Mutating a nanobody against CutA

The target is the divalent-cation tolerance protein CutA from Ktedonobacterales: MREFIQVITALNSEEVVRRIADTLVAKRLAASVWISGPMISTYRWKGETEHTTDWVCTINTRRELYNDIEQTIKDLHPSEDLGILAVPIVTGNQSYLDWIEQETQSDTSRPVE

The starting binder is a nanobody, numbered sequentially along its chain: QVKLQESGGGLVQPGGSLRLSCASSVPIFISVRLGWYRQAPGKQRELVAGIRDSGSTNYADSVKGRFTISRDDAKNTVFLQMNSLTTEDTAVYYCNAVDKVLNLPSEYWGQGTQVTVSS

This is the structural model for those sequences.
């Protein structure tokens, strides 16, 4: 059974999120990436409530590509700790799921010049 | 690994000035907070000055009007301009940075640079 996921992360820089999105699609690690923002984030830091502005990456892909996606994000944003998670795509339109598979298959033939 | 390296400390007379620099091994625009802390002998580490990614700054009451925090994103460097120094400013000064990814924070500290104000 084919397993599809959305991988979610968020950063305080639209520029970095756009670079992540472009890189993942170019490497065929994602079929598409949604960028949402600016949004207000609220979280706790040392006992205080903090507010920041973030941009969210929502990465549409196949489950088996998760580790490669995580590593690519680490390479582009060298934070010591990486907040990243995946949620399952439980179902979808078949042609859409077929498209995700088609656009995320590893190219094992030859490099594109 | 993110690394922060302070420089610019040293011995200075009361009323003098020093400028501290903190070089980062990674782009500083990804930090939500950058700051300077200090710790004098026998005292707890205290915030001296902070700057957020929004550009908003904050200062300890004891340094307001004398110290200025700034950043140069192109040089990946945070600065602390210290004017009108007194002996009470003698401490080890530490650079601090905080980033976050999906709100999971990471905090980084430099090794510190000694500032000594002697009369």
């Amino acid at each position: 059974m084919r397993e599809f996921i959305q991988v979610i992360t968020a950063l305080n820089s639209e520029e970095v999120v756009r670079r992540i999105a472009d890189t993942l699609v170019a490497k065929r690690l994602a079929a598409s990436v949604w960028i949402s923002g600016p949004m207000i984030s609220t979280y706790r830091w040392k006992g205080e409530t903090e507010h920041t502005t973030d941009w969210v990456c929502t990465i549409n892909t196949r489950r088996e590509l998760y580790n490669d996606i995580e590593q690519t994000i680490k390479d582009l944003h060298p934070s010591e700790d990486l907040g990243i998670l995946a949620v399952p795509i439980v179902t979808g339109n078949q042609s859409y799921l077929d498209w995700i598979e088609q656009e995320t298959q590893s190219d094992t033939s030859r490099p594109v010049e | 690994q993110v690394k922060l390296q302070e420089s610019g400390g040293g011995l200075v007379q009361p009323g003098g000035s020093l400028r501290l620099s903190c070089a980062s091994s990674v782009p500083i625009f990804i930090s939500v907070r950058l700051g300077w802390y200090r710790q004098a002998p026998g005292k707890q580490r205290e915030l001296v000055a902070g700057i957020r990614d929004s550009g908003s700054t904050n200062y300890a009451d004891s340094v307001k009007g004398r110290f200025t925090i700034s950043r140069d994103d192109a040089k990946n460097t945070v600065f602390l301009q210290m004017n009108s120094l007194t002996t009470e400013d003698t401490a080890v000064y530490y650079c601090n940075a905080v980033d976050k990814v999906l709100n999971l924070p990471s905090e980084y500290w430099g090794q510190g640079t000694q500032v000594t104000v002697s009369s």

Every structure here, and every gain, loss or lack of change, is calculated rather than measured.

1. N103→Y, in CDR3, gives a large predicted loss against the starting design. The asparagine rests against target Y43, but the mutant cannot be placed reliably, so its contacts are unknown. The ring may simply be too big for the site.

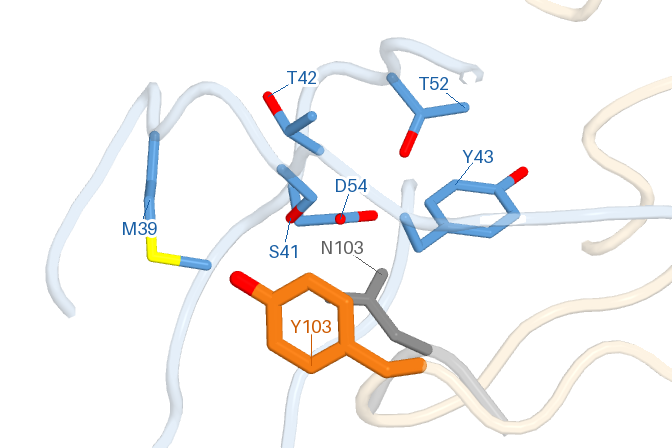
N103→Y near target S41, Y43 and T52, with the old side chain gray, the new one orange and target residues blue. In every panel, a dashed line is a polar contact in that particular model; the discussion ignores those that don't recur across predictions.

2. With F29→L in CDR1, predicted affinity is essentially unchanged. Phenylalanine lies against target S13 and V16, whereas leucine only grazes that area. The ring's contact seems to contribute little, and the starting design remains the incumbent.

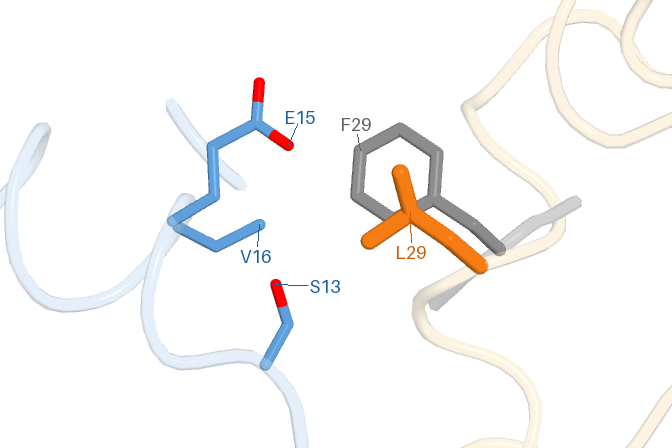
F29→L beside target S13, E15 and V16.

3. D53→N, in CDR2, underperforms in silico. The aspartate hydrogen-bonds to target N12, and the mutant's binding mode is uncertain. Since the two side chains are nearly the same shape, the carboxylate may matter, perhaps as the better acceptor for the N12 amide.

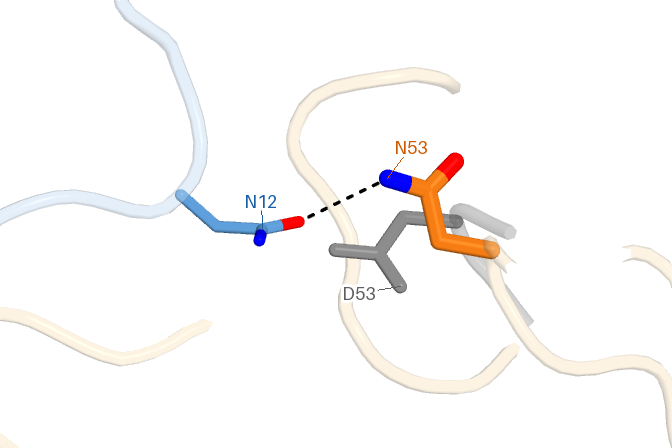
D53→N beside target N12.

4. The CDR3 pair L104→V and Y108→W is strongly disfavored by the calculation. In the incumbent, the leucine contacts target D81 and G83, while the tyrosine lies along E80 and hydrogen-bonds to its backbone and to S79. Valine is shorter and tryptophan has no hydroxyl, but without a dependable model neither can be singled out.

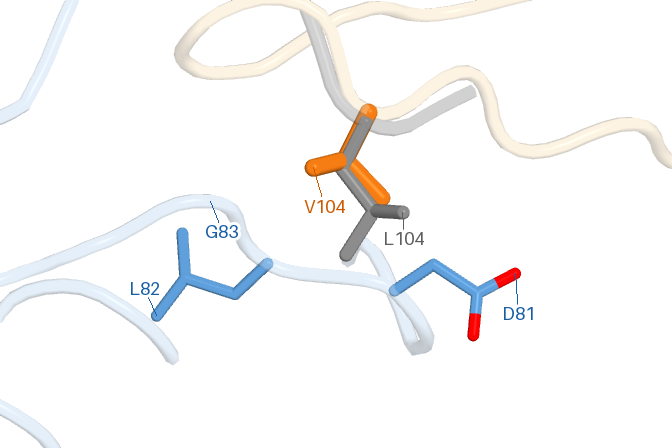
L104→V near target D81, L82 and G83.

5. Predicted affinity rises with V101→T in CDR3. Valine sits against target L11, L82 and G83, making a main-chain hydrogen bond to G83. Threonine keeps those neighbors, still bonds to the G83 backbone, and also reaches H77. It probably suits this partly polar site by adding a hydroxyl while preserving the branched shape. This mutant becomes the incumbent.

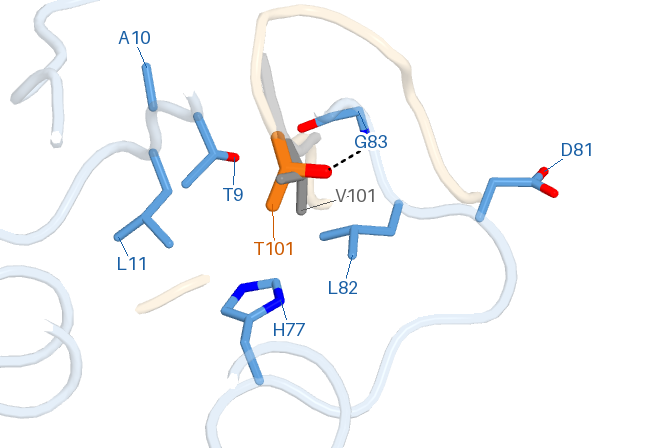
V101→T among target L11, H77, L82 and G83.

6. R33→K in CDR1 with S106→E in CDR3 is predicted to bind more weakly. Lysine preserves the salt bridge to target E50. Glutamate bonds to the backbone of target E80 and D81, but gives up serine's hydrogen bond to S79 and brings its charge close to both acids. Binder D99 and Y108 also lose hydrogen bonds to this loop. Repulsion is a plausible cause, though the lysine may contribute.

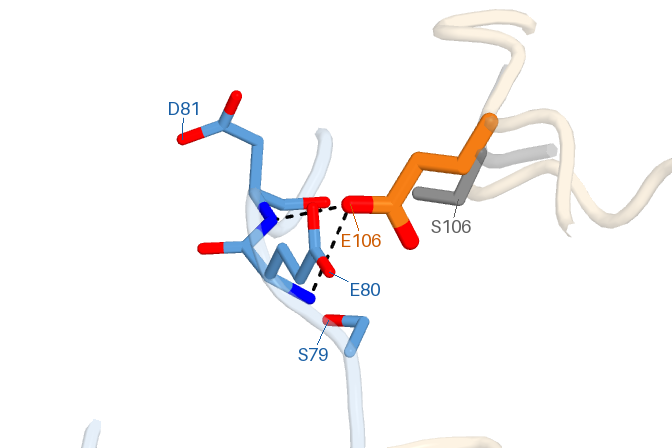
S106→E beside target S79, E80 and D81.

7. Together, I30→F in CDR1 and D99→L in CDR3 outperform the incumbent in silico. Isoleucine touched target H77 and made a backbone hydrogen bond to N12; the ring instead spans V16, H77 and P78. Leucine trades aspartate's hydrogen bond to S79 for packing across H77, P78 and S79, and binder V26 picks up P78. Better nonpolar coverage of this patch likely explains the gain, although the credit cannot be divided. Both mutations join T101 in the new incumbent.

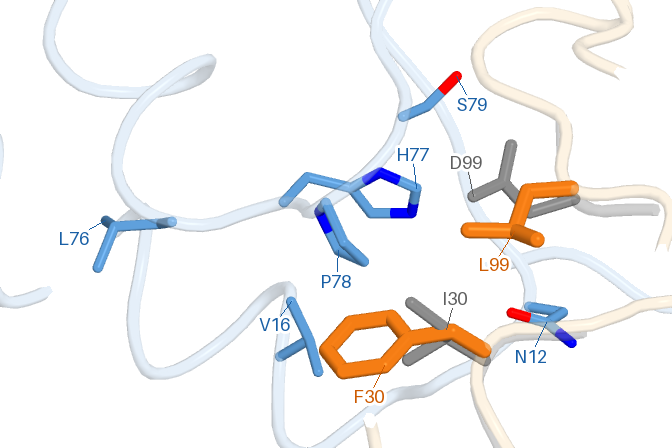
I30→F and D99→L around target V16, H77, P78 and S79.

8. A large predicted loss follows L102→S and Y108→S, both in CDR3. Leucine nestles among target I8, T9, G83, I84 and L85. Serine keeps the main-chain bond to A10 and adds polar contacts, but leaves I8, I84 and L85 uncovered. At 108, the bond to the target's E80 backbone disappears. Lost hydrophobic burial is a reasonable suspect, though both truncations could matter.

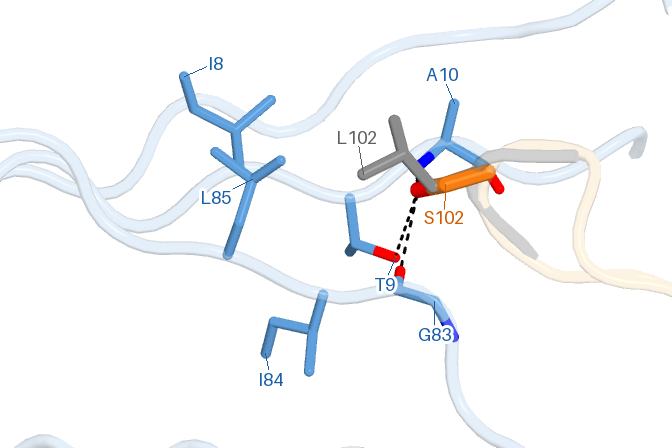
L102→S among target I8, T9, A10, G83, I84 and L85.

9. The calculation disfavors V32→T in CDR1 combined with L99→F in CDR3. Threonine only brushes target N12, where valine made firm contact. Phenylalanine keeps H77 and P78 but loses S79. Both sites appear to fit less closely.

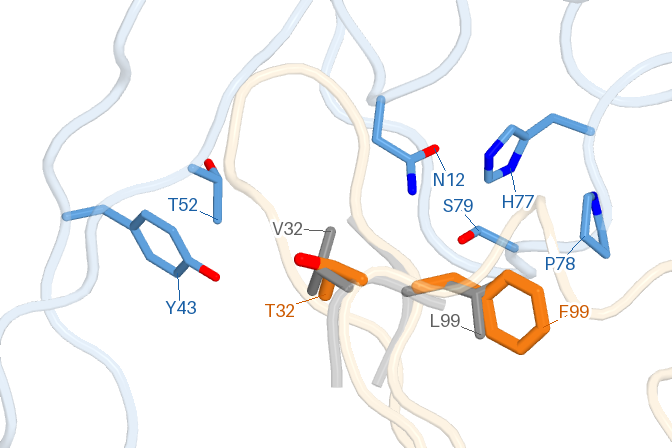
L99→F and V32→T near target N12, T52, H77, P78 and S79.

10. Predicted affinity falls sharply with the reversion F30→I plus T101→S. Isoleucine hardly reaches target V16, H77 and P78. Serine still bonds to the G83 backbone but loses L11, H77 and L82, suggesting that threonine's methyl group supplies useful packing. The reversion may account for part of the drop.

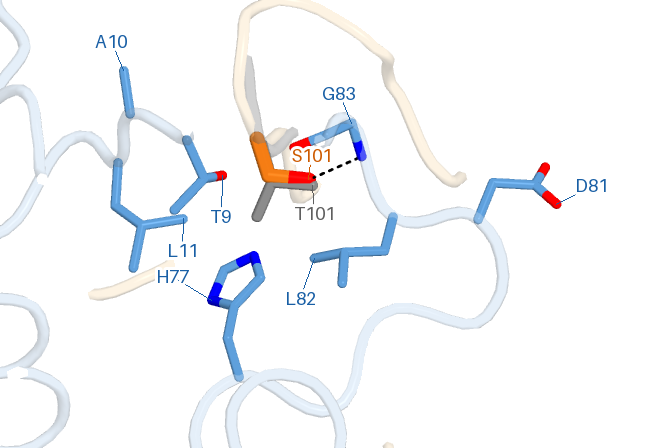
T101→S near target L11, H77, L82 and G83.

11. L102→W with E107→V, both in CDR3, underperforms by a wide margin in silico. Tryptophan retains the bond to target A10 and reaches V56, but loses I84 and L85, as though it cannot settle where leucine does. Valine keeps contact with target W45 but forfeits glutamate's salt bridge to K46. Either change could be costly.

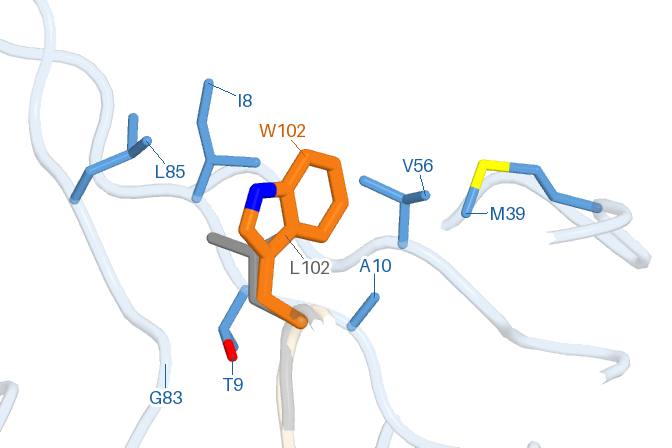
L102→W among target I8, T9, A10, V56, G83 and L85.

12. Combining F30→I with L102→F produces a large predicted loss. Isoleucine holds target P78 but not V16 or H77. The ring at 102 keeps most of leucine's neighbors, losing I84 and adding packing against A10. That modest shift says little about its own cost, and the reversion again confounds the result.

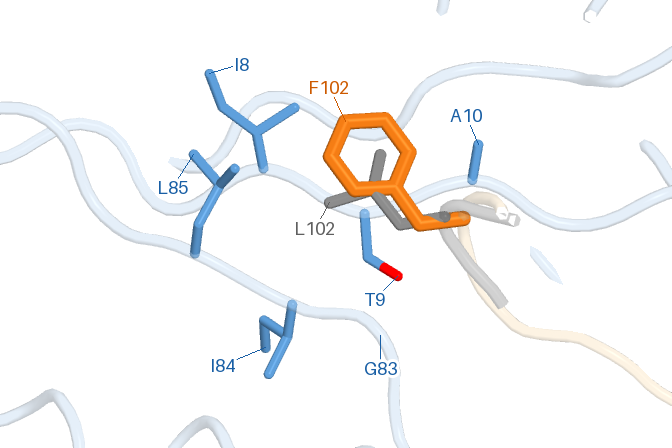
L102→F among target I8, A10, G83, I84 and L85.

13. The CDR1 mutant S31→K is predicted to bind much more weakly. Both serine and lysine merely skim target N12, so direct contacts do not explain this. Binder F29 does lose its backbone hydrogen bond to N12, which may reflect a shift in CDR1.

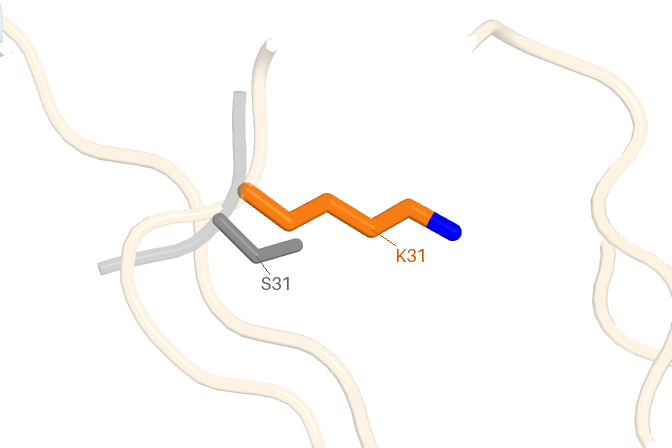
S31→K, with no target residue close enough to be drawn.

14. On its own, L102→T is heavily disfavored by the calculation. No trustworthy pose emerges, but a short, polar side chain would presumably fail to fill leucine's site between target I8, I84 and L85. Taken with the serine and aromatic mutants, this suggests a need for both hydrophobicity and the right shape.

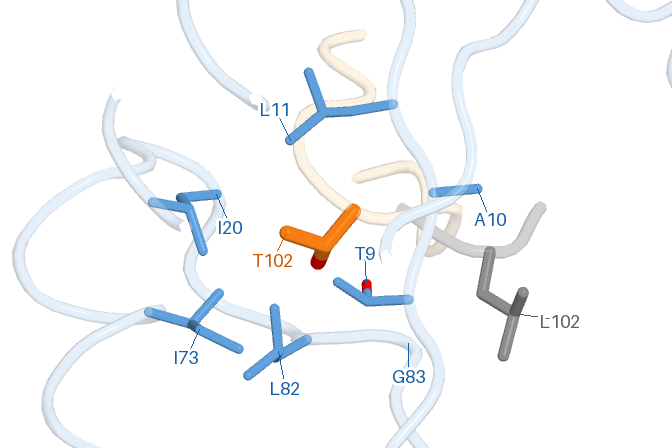
L102→T laid onto the incumbent's pose, near target T9, A10, L11, L82 and G83.

15. F30→H with L104→V gives a predicted loss. Histidine keeps target P78 but lets go of V16 and H77, while valine keeps D81 and G83 but falls short of L82. A new hydrogen bond from binder S106 to target D81 apparently does not make up for the thinner packing.

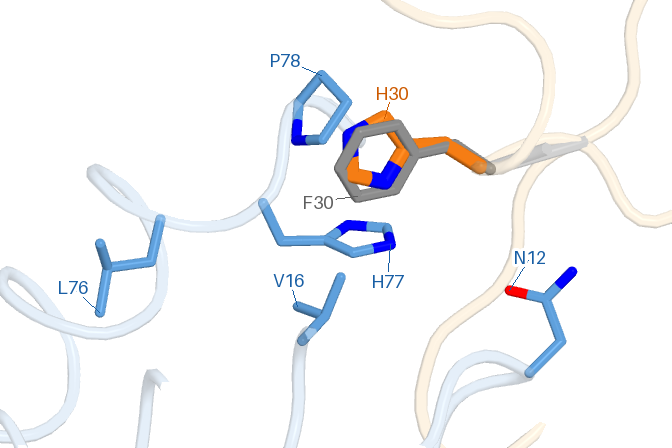
F30→H near target V16, H77 and P78.

16. Predicted affinity falls with E107→W alone. Tryptophan lies against target W45 and K46 but cannot replace the salt bridge to K46, even though binder Y37 now hydrogen-bonds to that lysine. An opposite charge seems more useful here than a large ring.

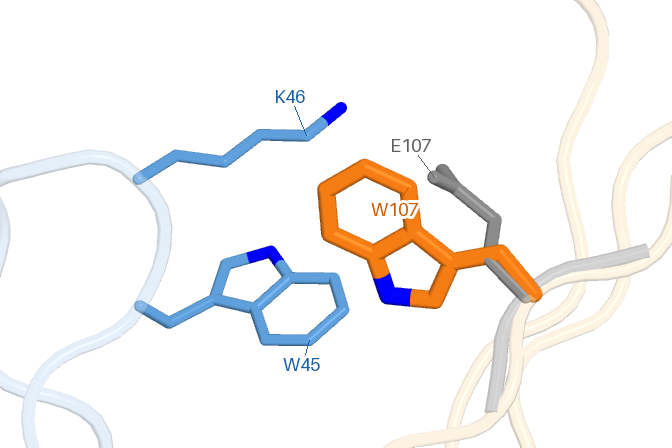
E107→W beside target W45 and K46.

17. R52→Y in CDR2 with L99→R in CDR3 markedly underperforms in silico. Tyrosine loses the salt bridge to target E50 and scarcely contacts it. Arginine replaces leucine's packing with hydrogen bonds to H77 and the P78 backbone, and binder V26 and F30 both lose P78. The broken ion pair and the disturbed nonpolar cluster probably both count.

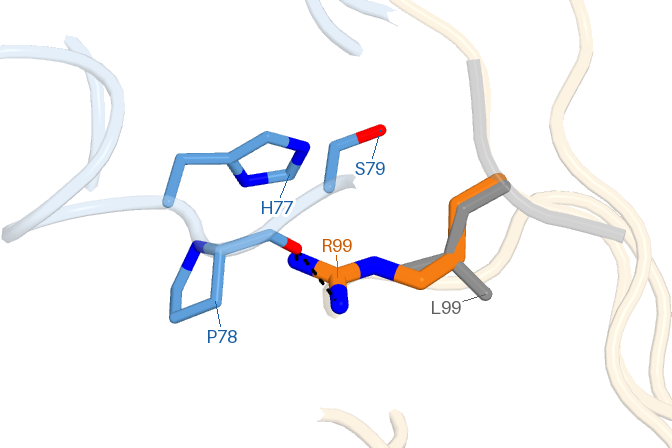
L99→R beside target H77, P78 and S79.

18. L99→F by itself is predicted to bind more weakly. The ring contacts only target P78, where leucine also covers H77 and S79, and binder F29 loses its hold on N12 and S13. This mutation could therefore account for the loss in mutant 9, and it suggests that hydrophobicity at 99 is not enough without a good fit.

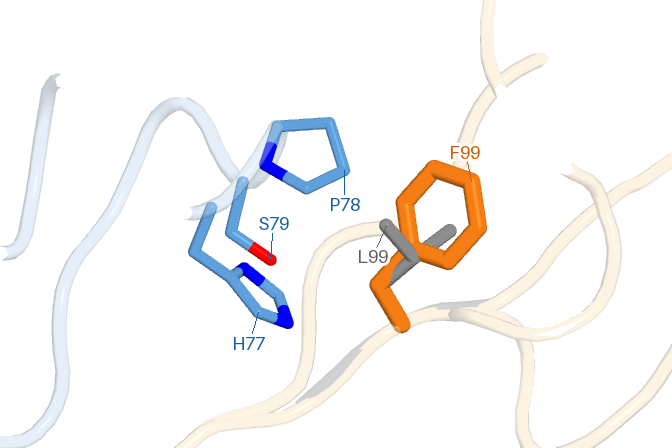
L99→F beside target H77, P78 and S79.

The best design is mutant 7, carrying I30→F, D99→L and V101→T. It shows a large predicted gain over the start, with moderate confidence in the modelled interface.

Its sequence is: QVKLQESGGGLVQPGGSLRLSCASSVPIFFSVRLGWYRQAPGKQRELVAGIRDSGSTNYADSVKGRFTISRDDAKNTVFLQMNSLTTEDTAVYYCNAVLKTLNLPSEYWGQGTQVTVSS

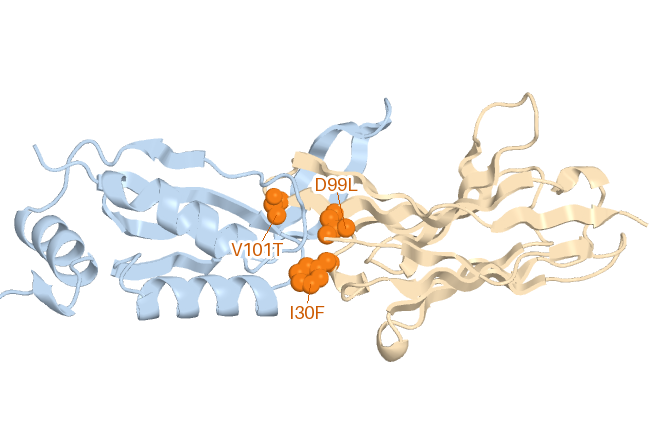
The final complex, with the target pale blue, the binder pale orange and the side chains that differ from the start as orange spheres.

The predictions favor a binder whose CDR3 fits closely between the target's I8–L11 strand and its H77–I84 loop. Leucine is preferred at binder 102, among target I8, I84 and L85, with its main chain bonded to A10. Threonine at 101 combines packing with a hydrogen bond to the G83 backbone. Phenylalanine at 30 and leucine at 99 together cover the target's H77–P78 patch, and leucine at 104 reaches L82.

Around that core, the favored design pairs binder R33 and R52 with target E50, K100 with D54, and E107 with K46, though K100 was never varied. It also keeps binder D53 bonded to target N12, and S106 and Y108 bonded to the S79–D81 stretch. Binder 29 tolerates leucine. The clearest changes to avoid are threonine at 102, tyrosine at 103, lysine at 31, asparagine at 53, phenylalanine at 99 and tryptophan at 107. Paired mutations argue more tentatively against serine or aromatics at 102, smaller side chains at 30, 101 and 104, arginine at 99, and an acid at 106 beside target E80 and D81.